The target was the Roadblock/LAMTOR2 domain-containing protein from Candidatus Lokiarchaeota archaeon.

Target sequence: MYIESKQVKNVIDDFKRSVPYIEGISVVSAEGLTIYSNLKYSDEKHVAAITATLVSLGMNTTTSLKKGDLNSVFVKGTDGYILLGEIKKSIVIAVVTREDVKIGVLLWELQKVKQKLIEMFKLENF

Starting minibinder sequence: DRDRDDRGMSRDERERDRRRKRLMFRWIKAGAKNWREYGPDHPEIKALAEELLDILDGIEAAGEPGLMSEAALDELNAMLAKLLPMGAEIAQ

Structure prediction before any mutation:
């Protein structure tokens, strides 16, 4: 599976510029690879581990409660948010933010980013 | 065998169910791999992540992950979930 890393970077950089208080963004695959990350290196592995764990638990939750396929995970802490959004079944974008983020703006812009990335990953469908 | 099987599920529904289970298995394995790499200096994290990976490798060698029971997948998820609080302690 291949995707143009520069194209992914450009889409994500535009997203980060559009929404103040984003602290980091990562794109993680079910193969265990980080496709893109603007996190610090040590945080990159930790976020990837957390992301895969939350995706797996989220899938179990939606299946057990008969809510269909996992689409997203939203975790609100007192000091910030962690959002996971599905790009395709095997690829997830993770967004880490400060609590100050305007959540409505974040969710609106994230939807646009997801659509762009979905189109990119369709072209790499093998 | 009256095959038609208990048709509670169509052929397409059975295939979707198998694909879902394979995908969940892949994410569990991805989690275990990243937890192992995150915690090389943290024996308990590494040990549990490696134990989980050994179990996952054994399942792949012995059969088809898409045919696992929901209970077996739940147990794997429970093992993976134990790593969350351990990882939080180290990050601080």
């Amino acid at each position: 599976m291949y995707i143009e890393s520069k194209q992914v970077k450009n889409v994500i950089d535009d997203f980060k510029r559009s929404v103040p208080y984003i602290e980091g963004i990562s794109v993680v695959s079910a193969e265990g690879l980080t496709i893109y990350s603007n996190l610090k290196y040590s945080d990159e592995k930790h976020v990837a581990a957390i992301t895969a764990t939350l995706v797996s638990l989220g899938m179990n939750t939606t299946t057990s409660l008969k809510k269909g396929d996992l689409n997203s995970v939203f975790v609100k802490g007192t000091d910030g948010y962690i959002l996971l959004g599905e790009i395709k079944k095997s690829i997830v974008i993770a967004v880490v933010t400060r609590e100050d983020v305007k959540i409505g703006v974040l969710l609106w812009e994230l939807q646009k980013v997801k659509q762009k990335l979905i189109e990119m990953f369709k072209l790499e469908n093998f | 065998d009256r095959d038609r099987d208990d048709r509670g599920m169509s052929r397409d529904e059975r295939e979707r169910d198998r694909r879902r289970k394979r995908l969940m298995f892949r994410w569990i394995k991805a989690g275990a791999k990243n937890w192992r790499e995150y915690g090389p200096d943290h024996p308990e994290i590494k040990a549990l992540a490696e134990e989980l990976l050994d179990i996952l490798d054994g399942i792949e060698a012995a059969g088809e992950p898409g045919l696992m029971s929901e209970a077996a997948l739940d147990e794997l998820n429970a093992m993976l979930a134990k790593l969350l609080p351990m990882g939080a302690e180290i990050a601080q």

All structures and outcomes here were predicted by computer, and none was confirmed by experiment.

Introducing L23V, E37K, L84Y and A88Q into the starting design lowered predicted binding sharply. Binder L23 had rested against target M59, K89 and S90, L84 had covered target I50 and T53, and E37 had formed a salt bridge with target K45, while A88 had no lasting contact. The variant could not be placed reliably on the target. Repulsion between lysines and crowding by the tyrosine were both possible causes.

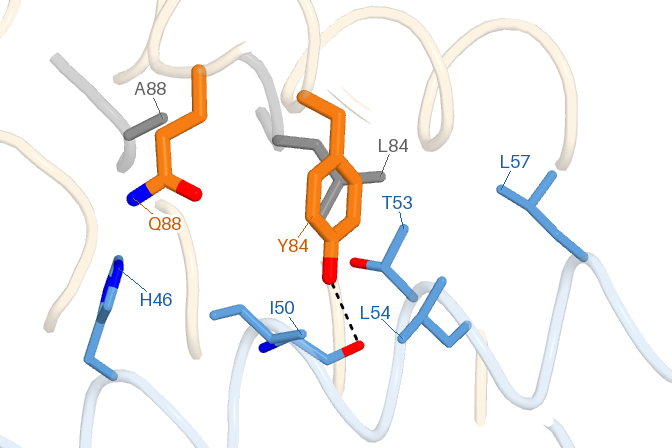
Binder L84Y and A88Q near target H46, I50, T53, L54 and L57, with old side chains in gray, new ones in orange and target residues in blue. Here and below, any dashes link polar atoms that lie close in one sampled model; the text counts only contacts that most of the models share.

The combination of I28F, Y38I, N77M and L84V seemed to hurt modelled binding, and left the binder's position uncertain. In the starting design, I28 grazed target S56, Y38 lay against target K45 and H46, and N77 hydrogen-bonded to target S56. Methionine lacks the amide of asparagine, and valine reaches less far than leucine, so several contacts may have suffered together.

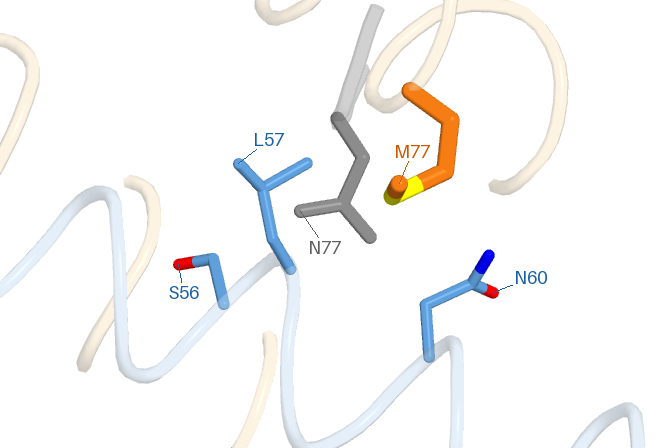
Binder N77M beside target S56, L57 and N60.

Adding G31Y and L80K was predicted to make binding far weaker. Binder G31 had sat just within reach of target A49 and A52, and L80 had leaned on target T53. No dependable complex emerged, perhaps because a large ring had no room where glycine had been, or because lysine brought a charge into a packed site.

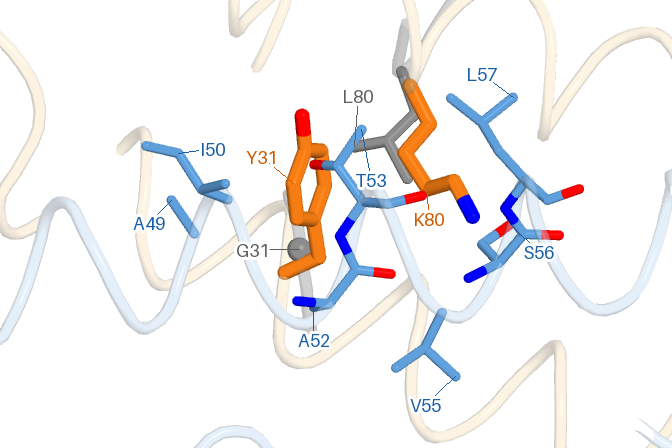
Binder L80K and G31Y, laid onto the starting design's pose, with target A49, I50, A52, T53, V55, S56 and L57.

Introducing W27I, K33Y and L80N greatly reduced computed binding and gave no credible arrangement of the two chains. Binder W27 had nestled among target V28, S29, A30, A52, V55, S90, I91 and V92, with a hydrogen bond to the backbone of target K89. Isoleucine offers neither the broad ring nor its NH, making it a likely culprit, although the variant also altered the residues facing target E31 and T53.

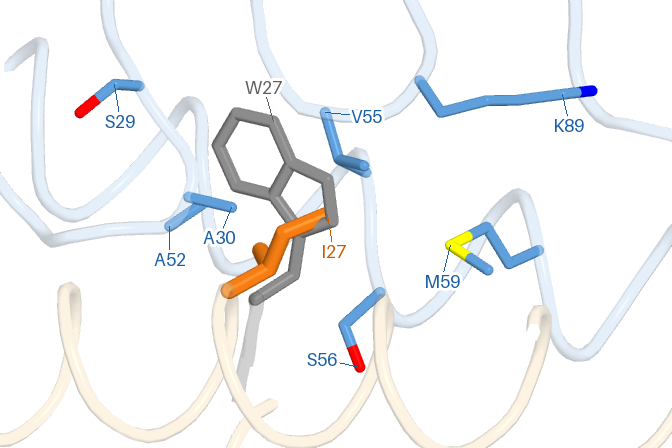
Binder W27I, overlaid on the starting design's pose, among target S29, A30, A52, V55, S56, M59 and K89.

The M24E and N34A replacements seemed to help predicted binding. Binder E24 lay against target M59 and N60, as the methionine had. A34 gave up the asparagine's hydrogen bond to the backbone of target G32, and touched target L33 and A49 instead of A48 and A49. Contact with target S56 was gained by binder W27, while N77 lost its packing there. Alanine favors helices and may have suited this largely nonpolar patch, but neither replacement was tested alone. The variant became the current lead.

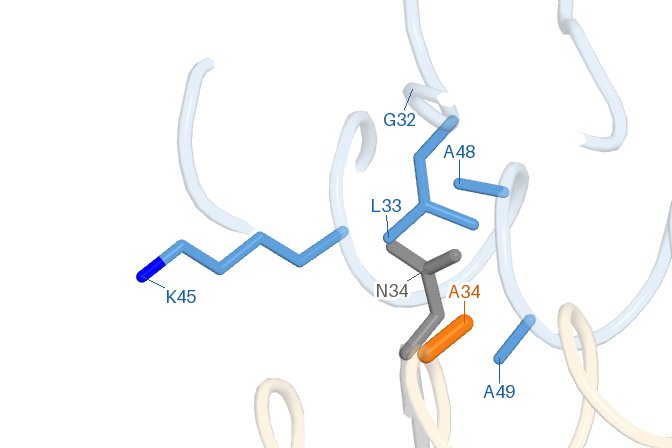
Binder N34A with target G32, L33, K45, A48 and A49.

Adding L23E and G87V to the current lead was expected to make binding much weaker. Binder L23 had contacted target M59 and K89, and G87 had only brushed target H46. The variant found no reliable placement, which suggested that a carboxylate was unwelcome beside the methionine, that valine needed more space than glycine, or both.

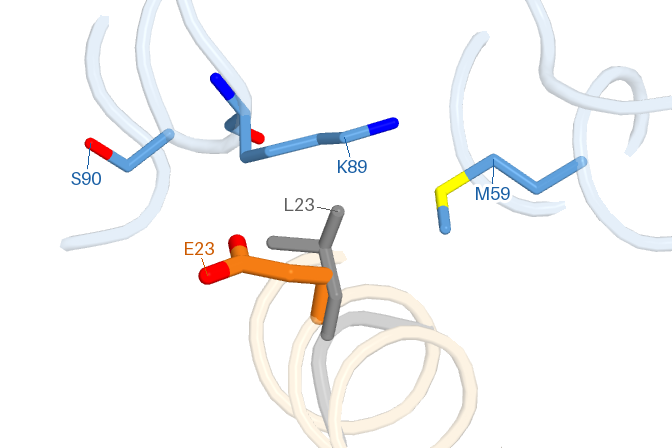
Binder L23E beside target M59, K89 and S90.

Introducing L23E, A30E, L80R and A81F lowered modelled binding steeply, again without a trustworthy complex. Binder A30 had met the target's own A30, and A81 had touched target L57. With L23 and L80 also replaced, nonpolar side chains on both contacting helices became charged. Burying charge is costly, which plausibly contributed.

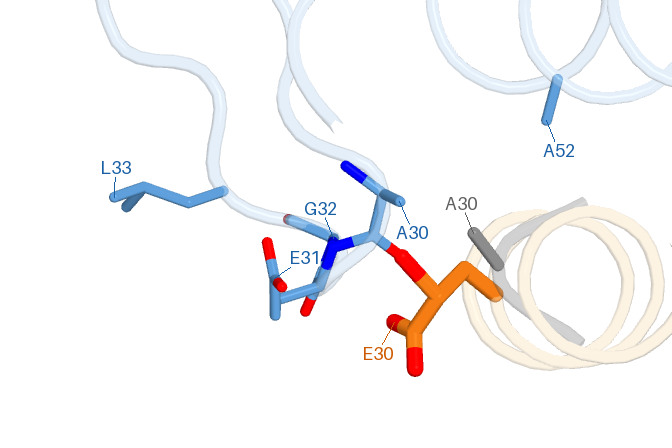
Binder A30E facing target A30, E31, G32, L33 and A52.

The set of S10T, W27N, Y38W and E64R appeared to hurt computed binding. Binder N27 touched target S56 and hydrogen-bonded to target S90, but the tryptophan's broad nonpolar contact was gone, as was the salt bridge from binder R26 to target E31. W38 stayed against target K45 and H46 and added a hydrogen bond to target D43. Binder positions 10 and 64 made no stable contact, so the loss at 27 was the likeliest explanation.

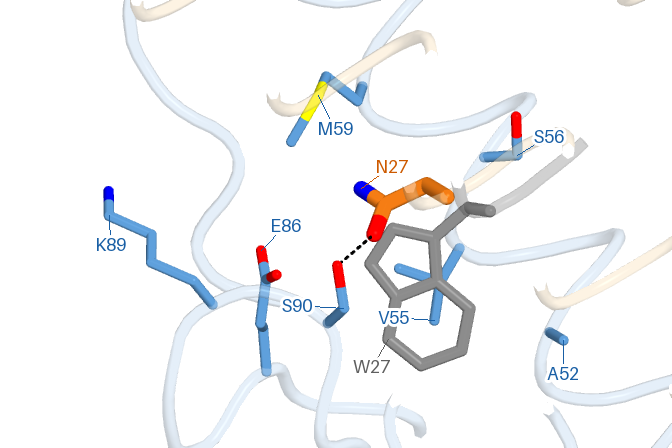
Binder W27N among target A52, V55, S56, M59, E86, K89 and S90.

Adding A30E, E37K and L84E made predicted binding far weaker, and the binder could not be positioned with confidence. Binder E37 had only skimmed target K45 in the current lead. The new glutamates may have mattered more, since one replaced the alanine facing target A30, next to acidic E31, and the other replaced the leucine covering target I50 and T53.

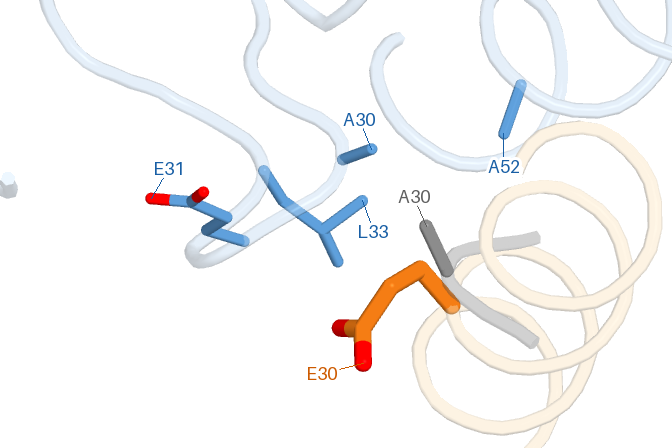
Binder A30E near target A30, E31, L33 and A52.

Introducing E37D, E70S, L80Y and A81R cut expected binding severely. Binder E37 and E70 had made only glancing contact with target K45 and T63, whereas L80 and A81 had sat against target T53 and L57. Larger side chains at those neighboring positions might have pushed the helix away, though there was no reliable structure to show it.

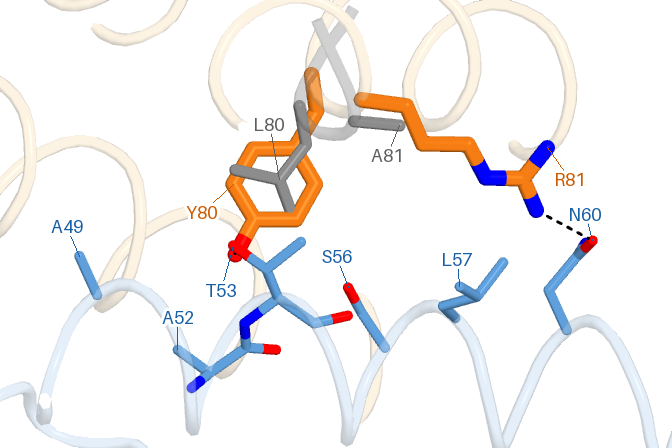
Binder L80Y and A81R with target A49, A52, T53, S56, L57 and N60.

The E24L and A88V replacements seemed to hurt predicted binding. Binder L24 contacted target S56 and M59, where glutamate had contacted M59 and N60, and V88 lost the alanine's faint touch on target H46. Binder N77 regained its packing against target S56, but W27 lost its own, and Y38 came away from target H46. Extra hydrophobicity at these positions apparently did not make up for the shifted aromatic contacts.

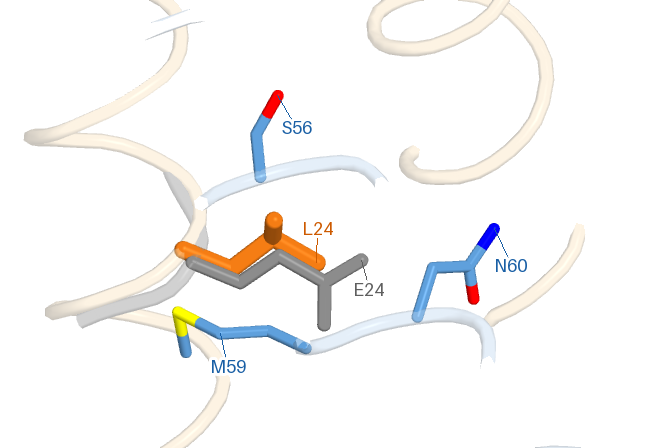
Binder E24L beside target S56, M59 and N60.

Adding E70K, L80I and L84M was computed to make binding weaker. Binder I80 still met target T53, M84 still covered target I50 and T53, and K70 gained a hydrogen bond to target S64. Binder R20 also formed a salt bridge with target D69, and E24 a hydrogen bond with target N60. These contacts did not explain the decline: a variant could gain polar interactions and still fare worse.

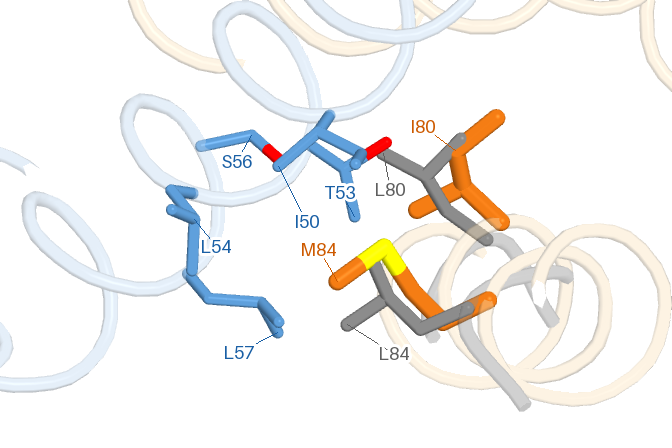
Binder L84M and L80I with target I50, T53, L54, S56 and L57.

Introducing R26L and Y38K lowered predicted binding greatly. Binder L26 could not keep the arginine's salt bridge with target E31 and scarcely reached target A30. K38 hydrogen-bonded to target T34 and stayed against K45, but lost the tyrosine's contact with target H46. Binder L84 also left target I50, and R20 left target T63. Removing a favorable charge pair while bringing like charges together probably contributed.

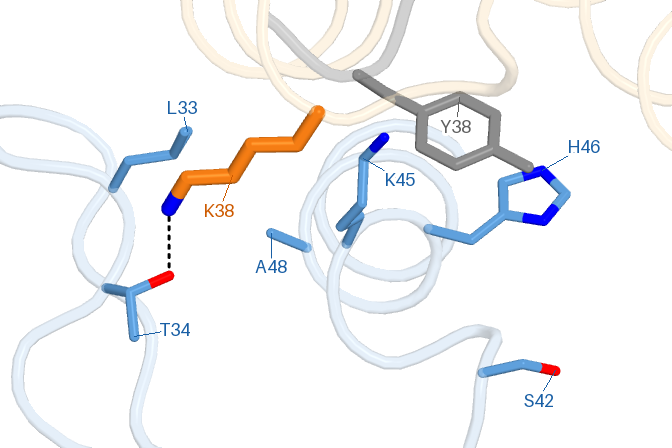
Binder Y38K among target L33, T34, S42, K45, H46 and A48.

The combination of I28R, G31A, A34Q and Y38W seemed to hurt modelled binding badly, leaving no convincing complex. Binder I28 and G31 had lightly touched target S56 and A52, A34 had fitted against target L33 and A49, and Y38 against target K45 and H46. Every replacement added bulk to the same helix face, so crowding was a reasonable guess.

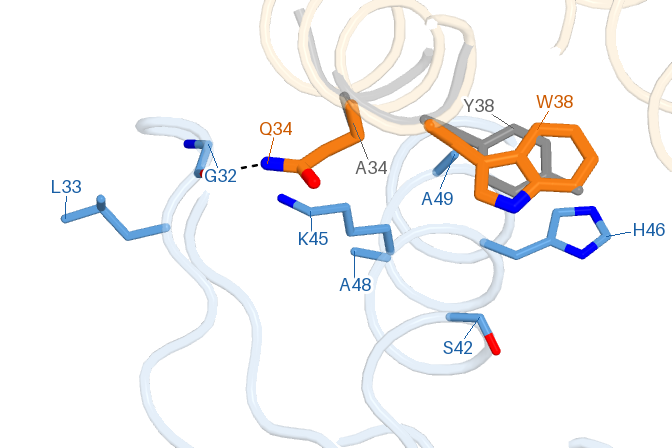
Binder A34Q and Y38W with target G32, L33, S42, K45, H46, A48 and A49.

Adding R4E, D6E, Y38W and P85A was predicted to make binding tighter. Binder W38 lay against target K45 and H46, like the tyrosine before it, while A34 gained target A48 and W27 lost target S56. The larger ring may have covered its patch better, with its earlier appearances masked by harmful companions. The other replacements made no lasting contact, though they could have acted through the binder's helices, especially by removing a proline. All four were carried into the current lead.

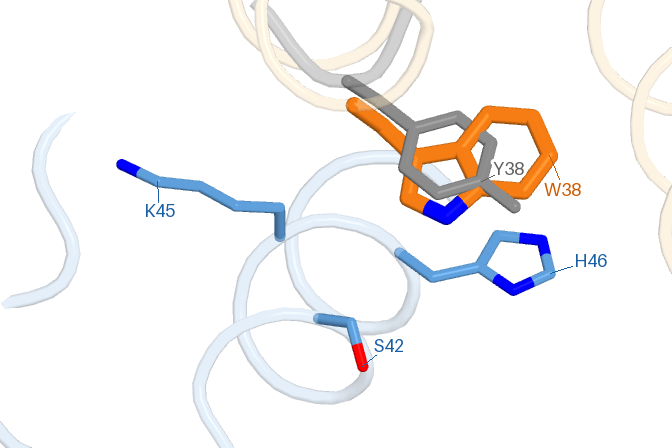
Binder Y38W beside target S42, K45 and H46.

Introducing I28M, G58A and E64R lowered computed binding. Binder M28 grazed target S56 just as isoleucine had, and positions 58 and 64 had no regular partner on the target. Elsewhere, binder A34 lost target A48 and L80 lost target T53. That hinted at a shift in seating, which the replaced residues' own contacts did not account for.

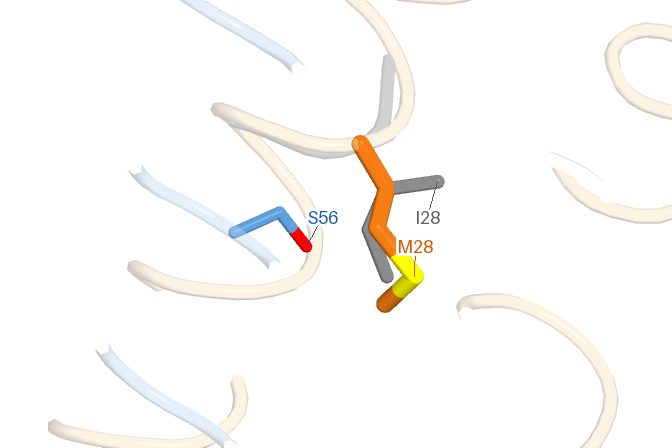
Binder I28M next to target S56.

The D12E, P40R and E70Y replacements seemed to help predicted binding a great deal. Binder Y70 settled against target T63, which glutamate had hardly reached, while positions 12 and 40 stayed without stable contacts. Binder R2 also gained target T63, R20 formed a salt bridge with target D69, and W38 reached target D43. A ring lying against threonine plausibly extended the packed surface, although the tyrosine's share was not isolated. This variant became the current lead.

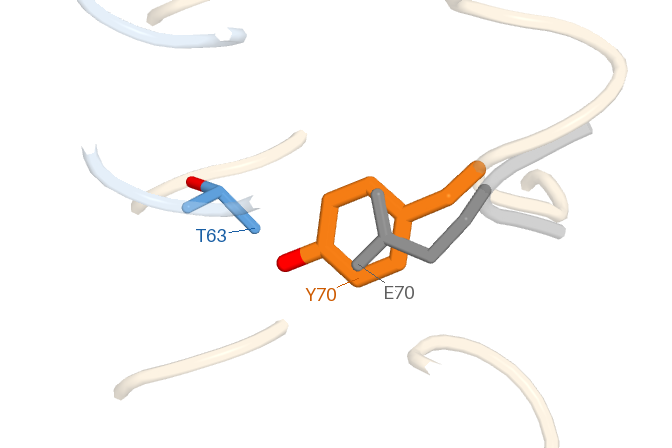
Binder E70Y next to target T63.

Adding E24R, A34M, W38I and L84E was expected to make binding far weaker. Binder R24 added target S56 and a hydrogen bond to target N60, and M34 added target G32. However, I38 no longer reached target D43, E84 lost target I50, R2 left target T63, and D74 lost its hydrogen bond to target N60. Giving up an aromatic ring and placing a charge near the target's isoleucine may have outweighed the additions.

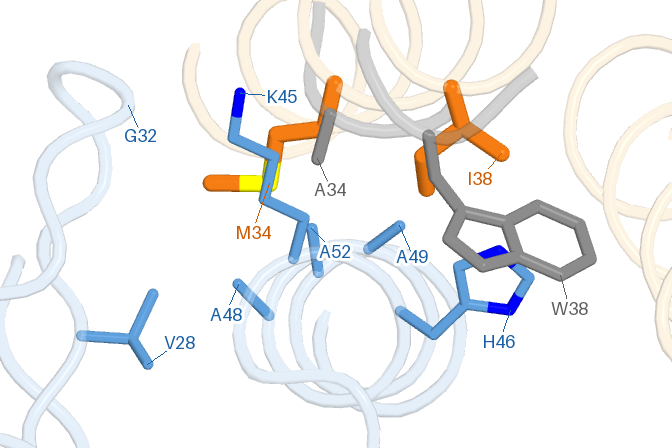
Binder A34M and W38I with target V28, G32, K45, H46, A48, A49 and A52.

Introducing S10T, E15R and E75R left predicted binding about the same. None of these binder positions held a steady contact with the target before or after, which was consistent with even charge reversals having little effect. The current lead was kept.

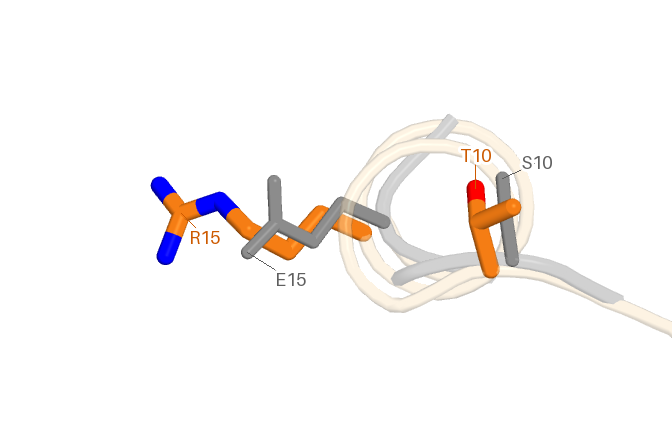
Binder S10T and E15R, with no target residue close enough to be drawn.

The best design overall carried R4E, D6E, D12E, M24E, N34A, Y38W, P40R, E70Y and P85A. It was predicted to bind far better than the starting design, with a confidently modelled interface.

Final sequence: DRDEDERGMSREERERDRRRKRLEFRWIKAGAKAWREWGRDHPEIKALAEELLDILDGIEAAGEPGLMSYAALDELNAMLAKLLAMGAEIAQ

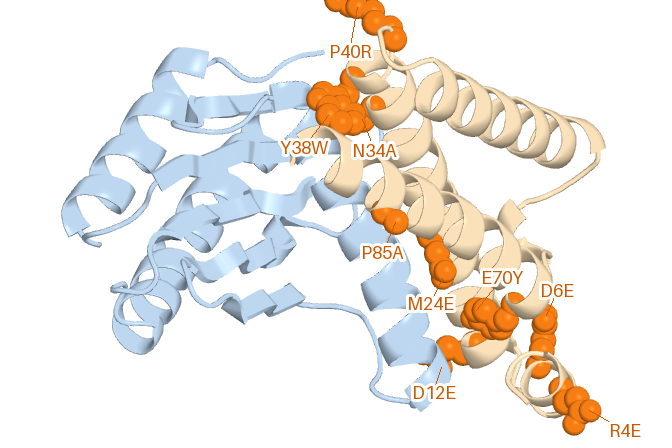
The whole final complex, with the target in pale blue, the binder in pale orange and side chains that differ from the start as orange spheres.

The predictions favored a binder whose main contacting helix presented large aromatic side chains: W27 among target V28, S29, A30, A52, V55, S90 and V92, W35 against target H46, A49 and I50, and W38 against target D43, K45 and H46. W27 and W35 also hydrogen-bonded to the target's K89 backbone and T53, respectively. Small residues at binder positions 30, 31 and 34 appeared to let that helix sit close. Leucines at binder positions 23, 80 and 84 covered target M59, T53 and I50, and tyrosine at 70, against target T63, accompanied the largest gain.

Around this core, the favored design kept binder E24 against target M59, salt bridges from binder R26, R20 and D5 to target E31, D69 and K66, and hydrogen bonds from binder D74 and N77 to target N60 and S56. The predictions went against variants that shrank W27, put charges at binder positions 23, 30, 80 or 84, enlarged the small residues, or removed R26 or the ring at 38. Because replacements always came in groups, and binder D5, R20, W35 and D74 were never varied, each position's preference remained an inference.